The target is the Trp operon repressor from Fastidiosibacteraceae, possibly a single domain of it. The site comprises two helical stretches and the loops that follow them.

Target sequence: MIMESNWKSLVKLLQQTNDETEMTKLLDFLFTLEEKHQISNRYALAELMILGEKPQREIAKNLGVSISTVTRCSNALKVLPDEIKQKFIQPQSQKS

Starting nanobody sequence: EVQLVESGGGLVQAGGSLRLSCVASGITGGLYGMAWYRQPPGNERDWVATILRYPTLYADSVKGRFTVSRDNAKNTLYLQMNSLEPEDTATYYCWDYRRKIWGQGTLVTVSS

A model of the two together, with the target as the first chain:
């Protein structure tokens, strides 16, 4: 018997959710306020580090995160495929 | 006031090469956080490559065949396309992440 992981099922649900309002309600249900705060900070950190326009110490200061948090993100970004990195800095609202 | 103007598109046979240019008028400073996208006929725009301060990022479908470079003195971003395939046929656009602007596009047609 092969069981689908809950993680794979969650990814499929997110992939199928196209409406911003529905996605927001879904994420609000799935995450506590603190978890959303942490994830939002991780997104902002990754975007700034991928762009590479500011020194890492300035990024840490501006976001209020530790240097160790920046180092962990830097190491994670080293193994992230280029196409995934690009999604952090892609155009938004391309459809009008 | 700030504009991106692509050029260099045209018709080329499969296996051929082409170099696209994107001139960024009205921009001062270096050309960073800029990208090439392409829109195949009847499809959505797809990411091709992005030039950052240090790494250049490439879509898997173009790695090893396409190279991005820049000439900051001329405010020009280049896309060197080698080993072109019919699937590379598209209108190619440059995009500036910081200023949120697109160029007008330049058409590349790769014949078999």
């Amino acid at each position: 018997m092969i069981m689908e992981s809950n993680w794979k099922s969650l990814v499929k649900l997110l992939q199928q959710t196209n409406d911003e309002t529905e996605m927001t309600k879904l994420l609000d249900f799935l995450f506590t306020l603190e978890e959303k705060h942490q994830i939002s900070n991780r997104y902002a950190l990754a975007e700034l580090m991928i762009l590479g326009e500011k020194p890492q110490r300035e990024i840490a200061k501006n976001l209020g995160v530790s240097i160790s948090t920046v180092t962990r993100c830097s190491n994670a970004l080293k193994v992230l495929p280029d196409e995934i990195k690009q999604k952090f800095i892609q155009p938004q609202s391309q459809k009008s | 006031e700030v504009q991106l103007v692509e050029s260099g598109g045209g018709l080329v046979q499969a296996g051929g090469s082409l170099r696209l240019s994107c001139v960024a008028s009205g921009i001062t400073g270096g050309l960073y956080g800029m990208a090439w996208y392409r829109q195949p006929p009847g499809n959505e725009r797809d990411w091709v490559a992005t030039i950052l301060r240090y790494p250049t990022l490439y879509a898997d479908s173009v790695k090893g065949r396409f190279t991005v470079s820049r000439d900051n003195a001329k405010n020009t971003l280049y896309l060197q396309m080698n080993s072109l395939e019919p699937e590379d046929t598209a209108t190619y656009y440059c995009w500036d992440y910081r200023r949120k602007i697109w160029g007008q596009g330049t058409l590349v047609t790769v014949s078999s």

Numbering is sequential along each chain, not by an antibody scheme. The site spans target Glu47 to Glu53 and Asp82 to Pro91, and all mutations are in the binder. Every structure and binding effect described here is computed rather than measured.

Applied to the starting binder, T50R+R53E is predicted to be strongly detrimental to binding. In CDR2, Thr50 originally hydrogen-bonds to target Gln86, while Arg53 grazes target Leu51, Gly52 and Glu53. The variant cannot be placed reliably. Arginine may crowd Gln86, and the new glutamate may repel target Glu53.

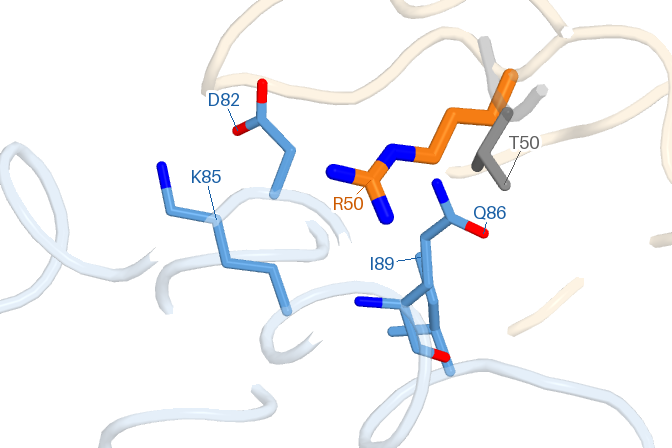
T50R near target Asp82, Lys85, Gln86 and Ile89, with the old side chain gray, the new one orange and target residues blue. The close-ups each come from a single predicted structure, whose polar contacts are dashed; the text counts only contacts that most of the models share.

Computed against the starting design, T50N+W95L is strongly negative for binding. It replaces both the threonine bonded to target Gln86 and the CDR3 tryptophan resting on target Pro91. No dependable pose emerges, so either loss could be responsible.

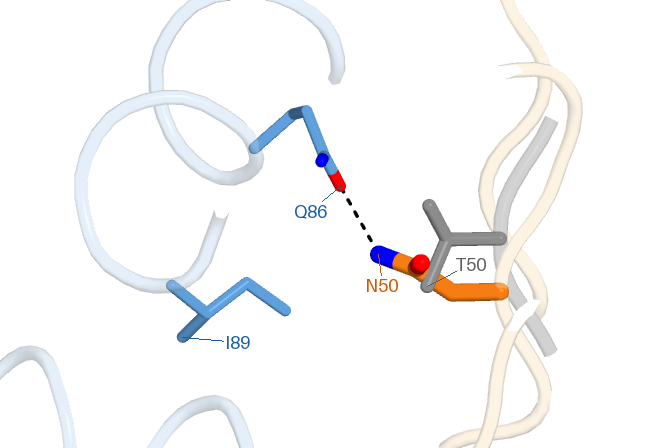
T50N near target Gln86 and Ile89.

A prediction for T50L+L52I+R53H+L57I suggests that it hurts binding. Leucine cannot reproduce Thr50's hydrogen bond. The isoleucines also reshape side chains that lie against the target, Leu52 on its Ile50 and Leu51, and Leu57 on its Asp82 and Lys85. The pose is too uncertain to separate these effects.

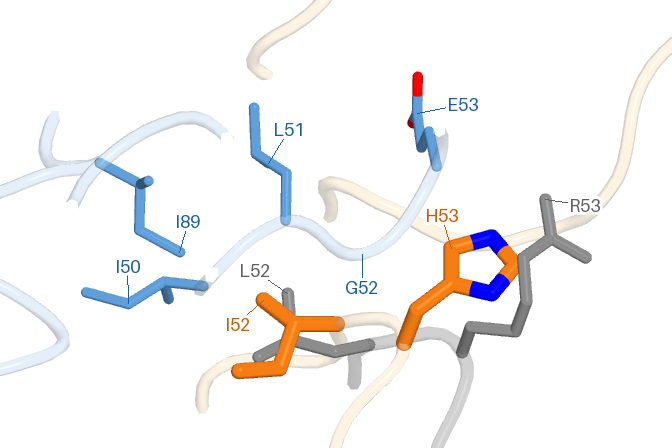
R53H and L52I, overlaid on the earlier pose, near target Ile50, Leu51, Gly52, Glu53 and Ile89.

Applied to the starting binder, G33P+K100N is predicted to be beneficial. Neither original residue has a steady contact. Pro33 brushes target Leu51 and Glu53 and may stiffen CDR1, while Asn100 in CDR3 meets target Gln92 and hydrogen-bonds to its backbone. Binder Leu52 also reaches target Ile89, although Arg98 loses its packing on target Glu53. Both mutations are carried forward.

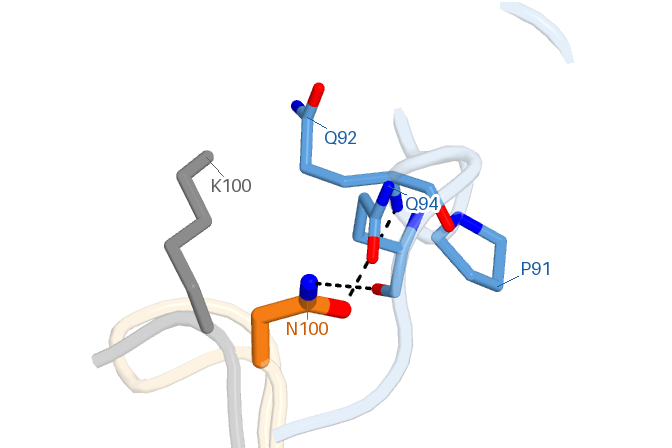
K100N near target Pro91, Gln92 and Gln94.

Computed against the best design so far, T56S+Y58W+Y97E+N100R is strongly negative for binding. The variant has no reliable pose. It replaces Tyr97, which covers target Leu51 and Ile89, and Asn100, which bonds to target Gln92. Glutamate at 97 is a plausible liability beside hydrophobic residues and the target's acidic Glu47.

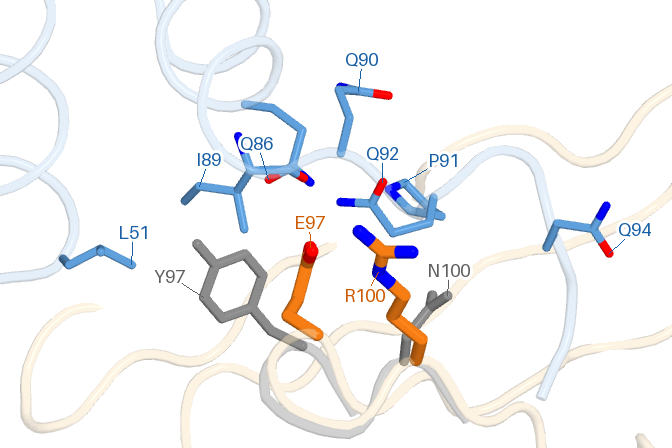
Y97E and N100R, overlaid on the earlier pose, near target Leu51, Ile89, Pro91 and Gln92.

Modelling indicates that T50Y+Y54Q+L57Y+R98A hurts binding severely. Bulky rings replace Thr50 and Leu57 along the target helix bearing Asp82, Lys85 and Gln86, and alanine cannot keep Arg98's salt bridge to target Glu53. Crowding is a possible cause, but no trustworthy pose is available to confirm it.

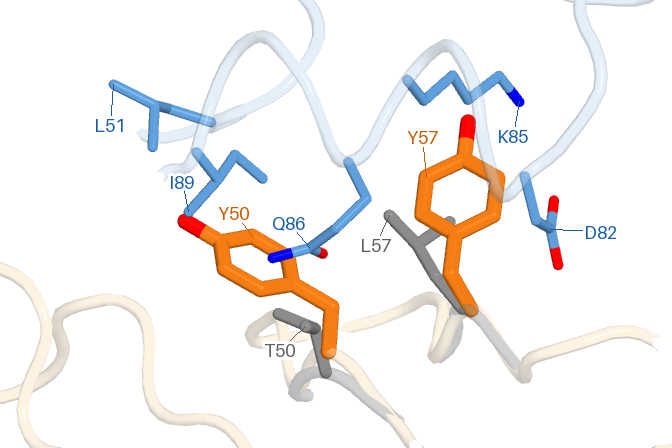
L57Y and T50Y, overlaid on the earlier pose, near target Asp82, Lys85, Gln86 and Ile89.

In the best design so far, Y97T+I101M is predicted to be detrimental. Tyr97 spans target Leu51 and Ile89, whereas the shorter threonine reaches only Ile89. Position 101 has no steady contact before or after, so reduced hydrophobic coverage at 97 is the likelier explanation.

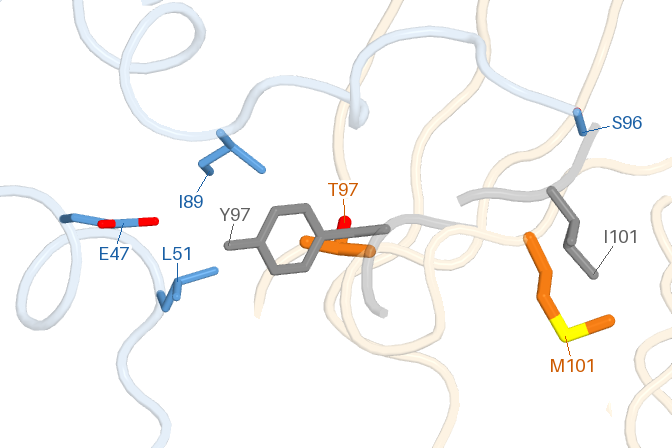
Y97T and I101M with target Glu47, Leu51, Ile89 and Ser96.

The computed outcome for R53K+R98H is positive for binding. Lys53 only skims target Gly52, where arginine also brushed Leu51 and Glu53. His98 replaces a salt bridge to target Glu53 with a hydrogen bond. These contacts do not readily explain the gain. Both mutations are kept.

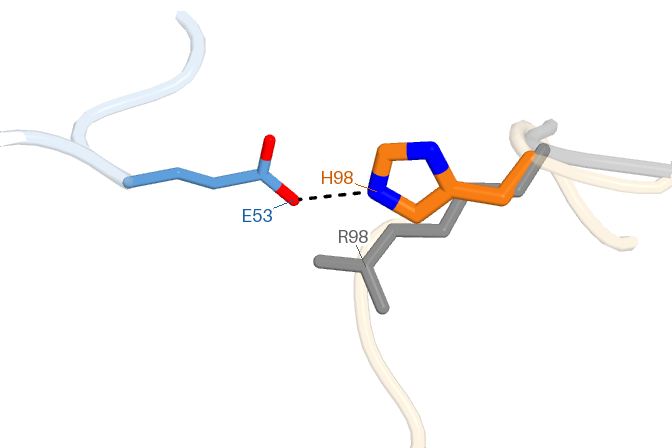
R98H beside target Glu53.

Modelled next, L31I+Y32K+P55Q+Y97R appears to help binding. Arg97 retains tyrosine's packing on target Leu51 and Ile89, while adding a salt bridge to Glu47 and a hydrogen bond to the Ile89 backbone. Its long stem and charged tip plausibly suit this mixed surface. In CDR2, Gln55 hydrogen-bonds to target Lys85 and the Ile50 backbone, where proline had no steady contact.

Binder positions 31 and 32 make little contact, but Pro33 settles against target Leu51 and Glu53. Binder Asn100 releases target Gln92, and Trp95 leaves target Ile89. All four mutations are carried forward, with their individual contributions unresolved.

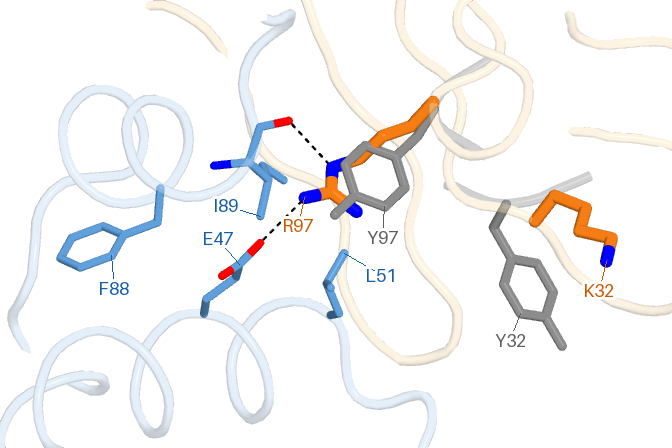
Y97R and Y32K with target Glu47, Leu51, Phe88 and Ile89.

Applied to this new best design, T50G+Y54R+L57M+Y58F is predicted to weaken binding. Target Gln86 loses its hydrogen bonds to binder Thr50 and to framework Tyr37 and Trp47. That loss apparently outweighs Arg54's new bond to the target Gly52 backbone and Met57's added packing on Gln86. Phe58 preserves the bond from its own backbone to target Asp82.

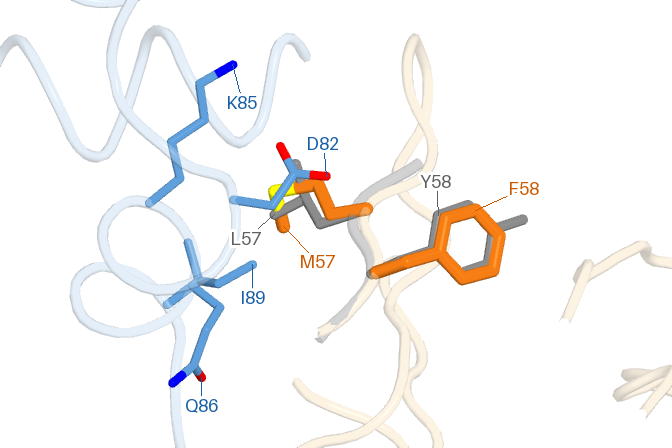
L57M and Y58F near target Asp82, Lys85, Gln86 and Ile89.

Computed against the best design so far, T50G+L52P is negative for binding. Target Gln86 again loses binder Thr50 and Tyr37 as hydrogen-bond partners. Pro52 keeps leucine's contact with target Ile89 but trades Ile50 for Leu51, and binder Pro33 loses its packing. The recurring losses around Gln86 suggest that Thr50 helps organize this polar cluster.

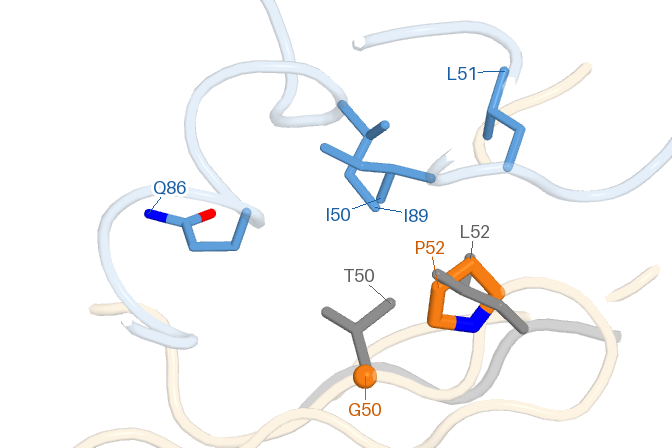
L52P and T50G near target Ile50, Leu51, Gln86 and Ile89.

The prediction for K53R+Q55L+R97Y+H98R points to weaker binding. Leu55 lies against target Ile50 but cannot make glutamine's hydrogen bonds. Tyr97 still covers target Leu51 and Ile89, without arginine's salt bridge or backbone bond. Arg98 regains its salt bridge to target Glu53 and Arg53 rests on target Gly52, apparently without compensating.

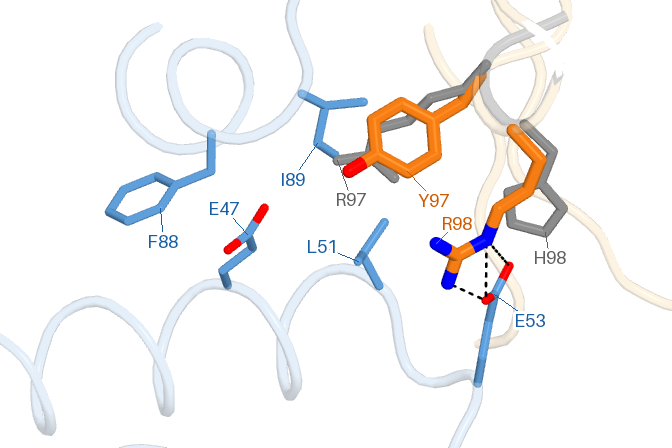
R97Y and H98R with target Glu47, Leu51, Glu53, Phe88 and Ile89.

In the best design so far, T50G+Y54A+Y58K+A59H is predicted to be strongly detrimental. His59 gains packing and a hydrogen bond with target Glu83, and Lys58 keeps the backbone bond to target Asp82. However, Thr50's bond to target Gln86 disappears, as do framework Lys63's salt bridge to Asp82 and Pro33's packing on target Glu53. The size of the drop cannot be assigned to one mutation.

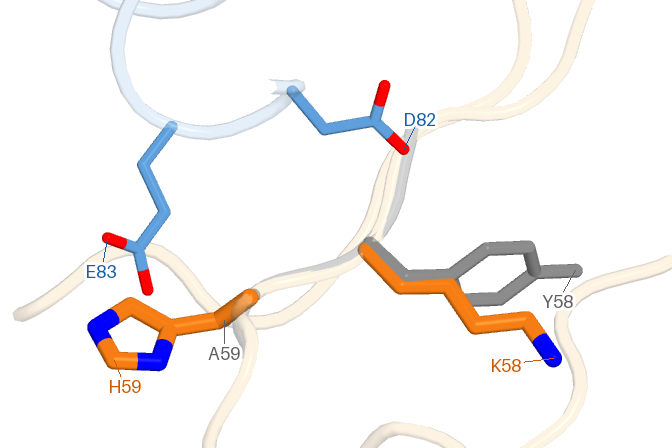
Y58K and A59H near target Asp82 and Glu83.

The computed outcome for K53Y+W95V is negative for binding. Tyr53 lies along target Leu51, Gly52 and Glu53 and forms a backbone bond with Leu51, whereas lysine only grazed this stretch. Valine, however, loses Trp95's contact with target Gln90 and Pro91. The pose shifts, and binder Arg97 bonds to target Gln86 while Tyr37 loses both Gln86 and Pro91. The large ring at 95 may help hold the orientation.

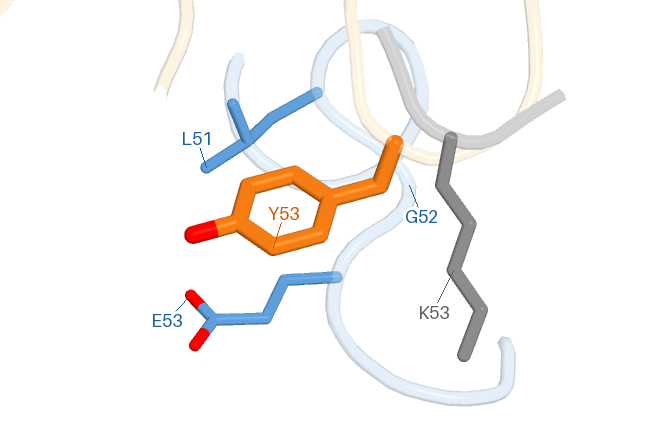
K53Y beside target Leu51, Gly52 and Glu53.

Modelling suggests that Q55T+R97Y hurts binding. Threonine appears too short to reach glutamine's partners, target Ile50 and Lys85. Tyr97 keeps the hydrophobic contacts but offers target Glu47 a hydrogen bond in place of a salt bridge, and it loses the Ile89 backbone bond. Extra packing by binder Leu52 and Trp95 does not seem to offset these losses.

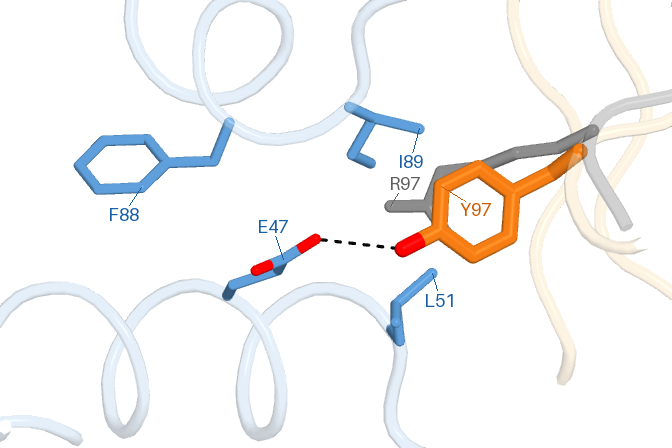
R97Y with target Glu47, Leu51, Phe88 and Ile89.

Applied to the best design so far, I31L+K53G+Y58K+R97K is predicted to be detrimental. Lys97 preserves the packing and the bond to the target Ile89 backbone but misses Glu47, suggesting that positive charge alone does not replace arginine. Gly53 gains a backbone bond to target Leu51. As in the earlier variant containing Y58K, binder Lys63 loses its salt bridge to target Asp82, possibly because the added charge disturbs it.

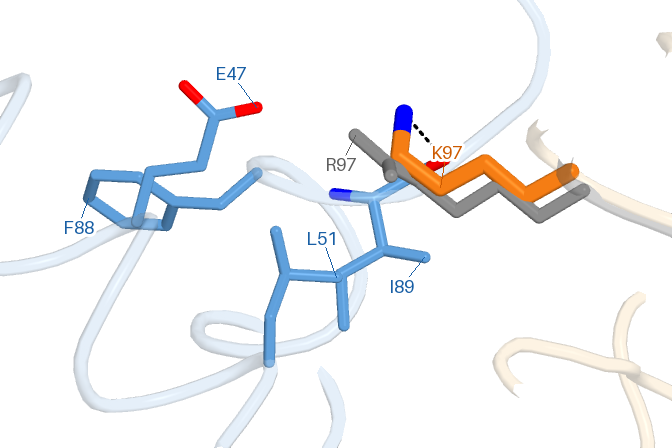
R97K with target Glu47, Leu51, Phe88 and Ile89.

The best design overall comes from the ninth step and carries L31I+Y32K+G33P+R53K+P55Q+Y97R+R98H+K100N. Its interface is modelled with confidence, and its predicted binding is far better than that of the starting design.

Final sequence: EVQLVESGGGLVQAGGSLRLSCVASGITGGIKPMAWYRQPPGNERDWVATILKYQTLYADSVKGRFTVSRDNAKNTLYLQMNSLEPEDTATYYCWDRHRNIWGQGTLVTVSS

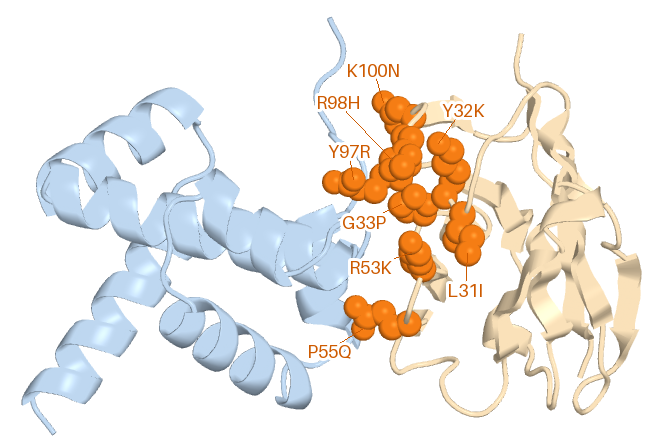
The whole final complex, with the target pale blue, the binder pale orange and side chains that differ from the start as orange spheres.

Although no step isolates a single mutation, the predictions favor a binder that combines hydrogen bonding around target Gln86 with coverage of target Ile50, Leu51, Ile89 and Pro91. Binder Thr50 supplies a small hydroxyl-bearing side chain for Gln86, supported by aromatic Tyr37 and Trp47. Position 97 is best served by arginine, which covers hydrophobic surface and reaches target Glu47. Position 55 suits a long polar side chain that bridges target Lys85 and the Ile50 backbone.

Around these, the favored binder keeps leucines at 52 and 57, Pro33 against target Leu51, and Trp95 and Trp102 against target Pro91. Binder Lys63 and the backbone of Tyr58 engage target Asp82, and His98 hydrogen-bonds to target Glu53. The predictions disfavor variants that enlarge or remove the side chain at 50, shrink Trp95, place lysine at 58, or put a short or acidic residue at 97. New peripheral contacts do not appear to repay the loss of these central interactions.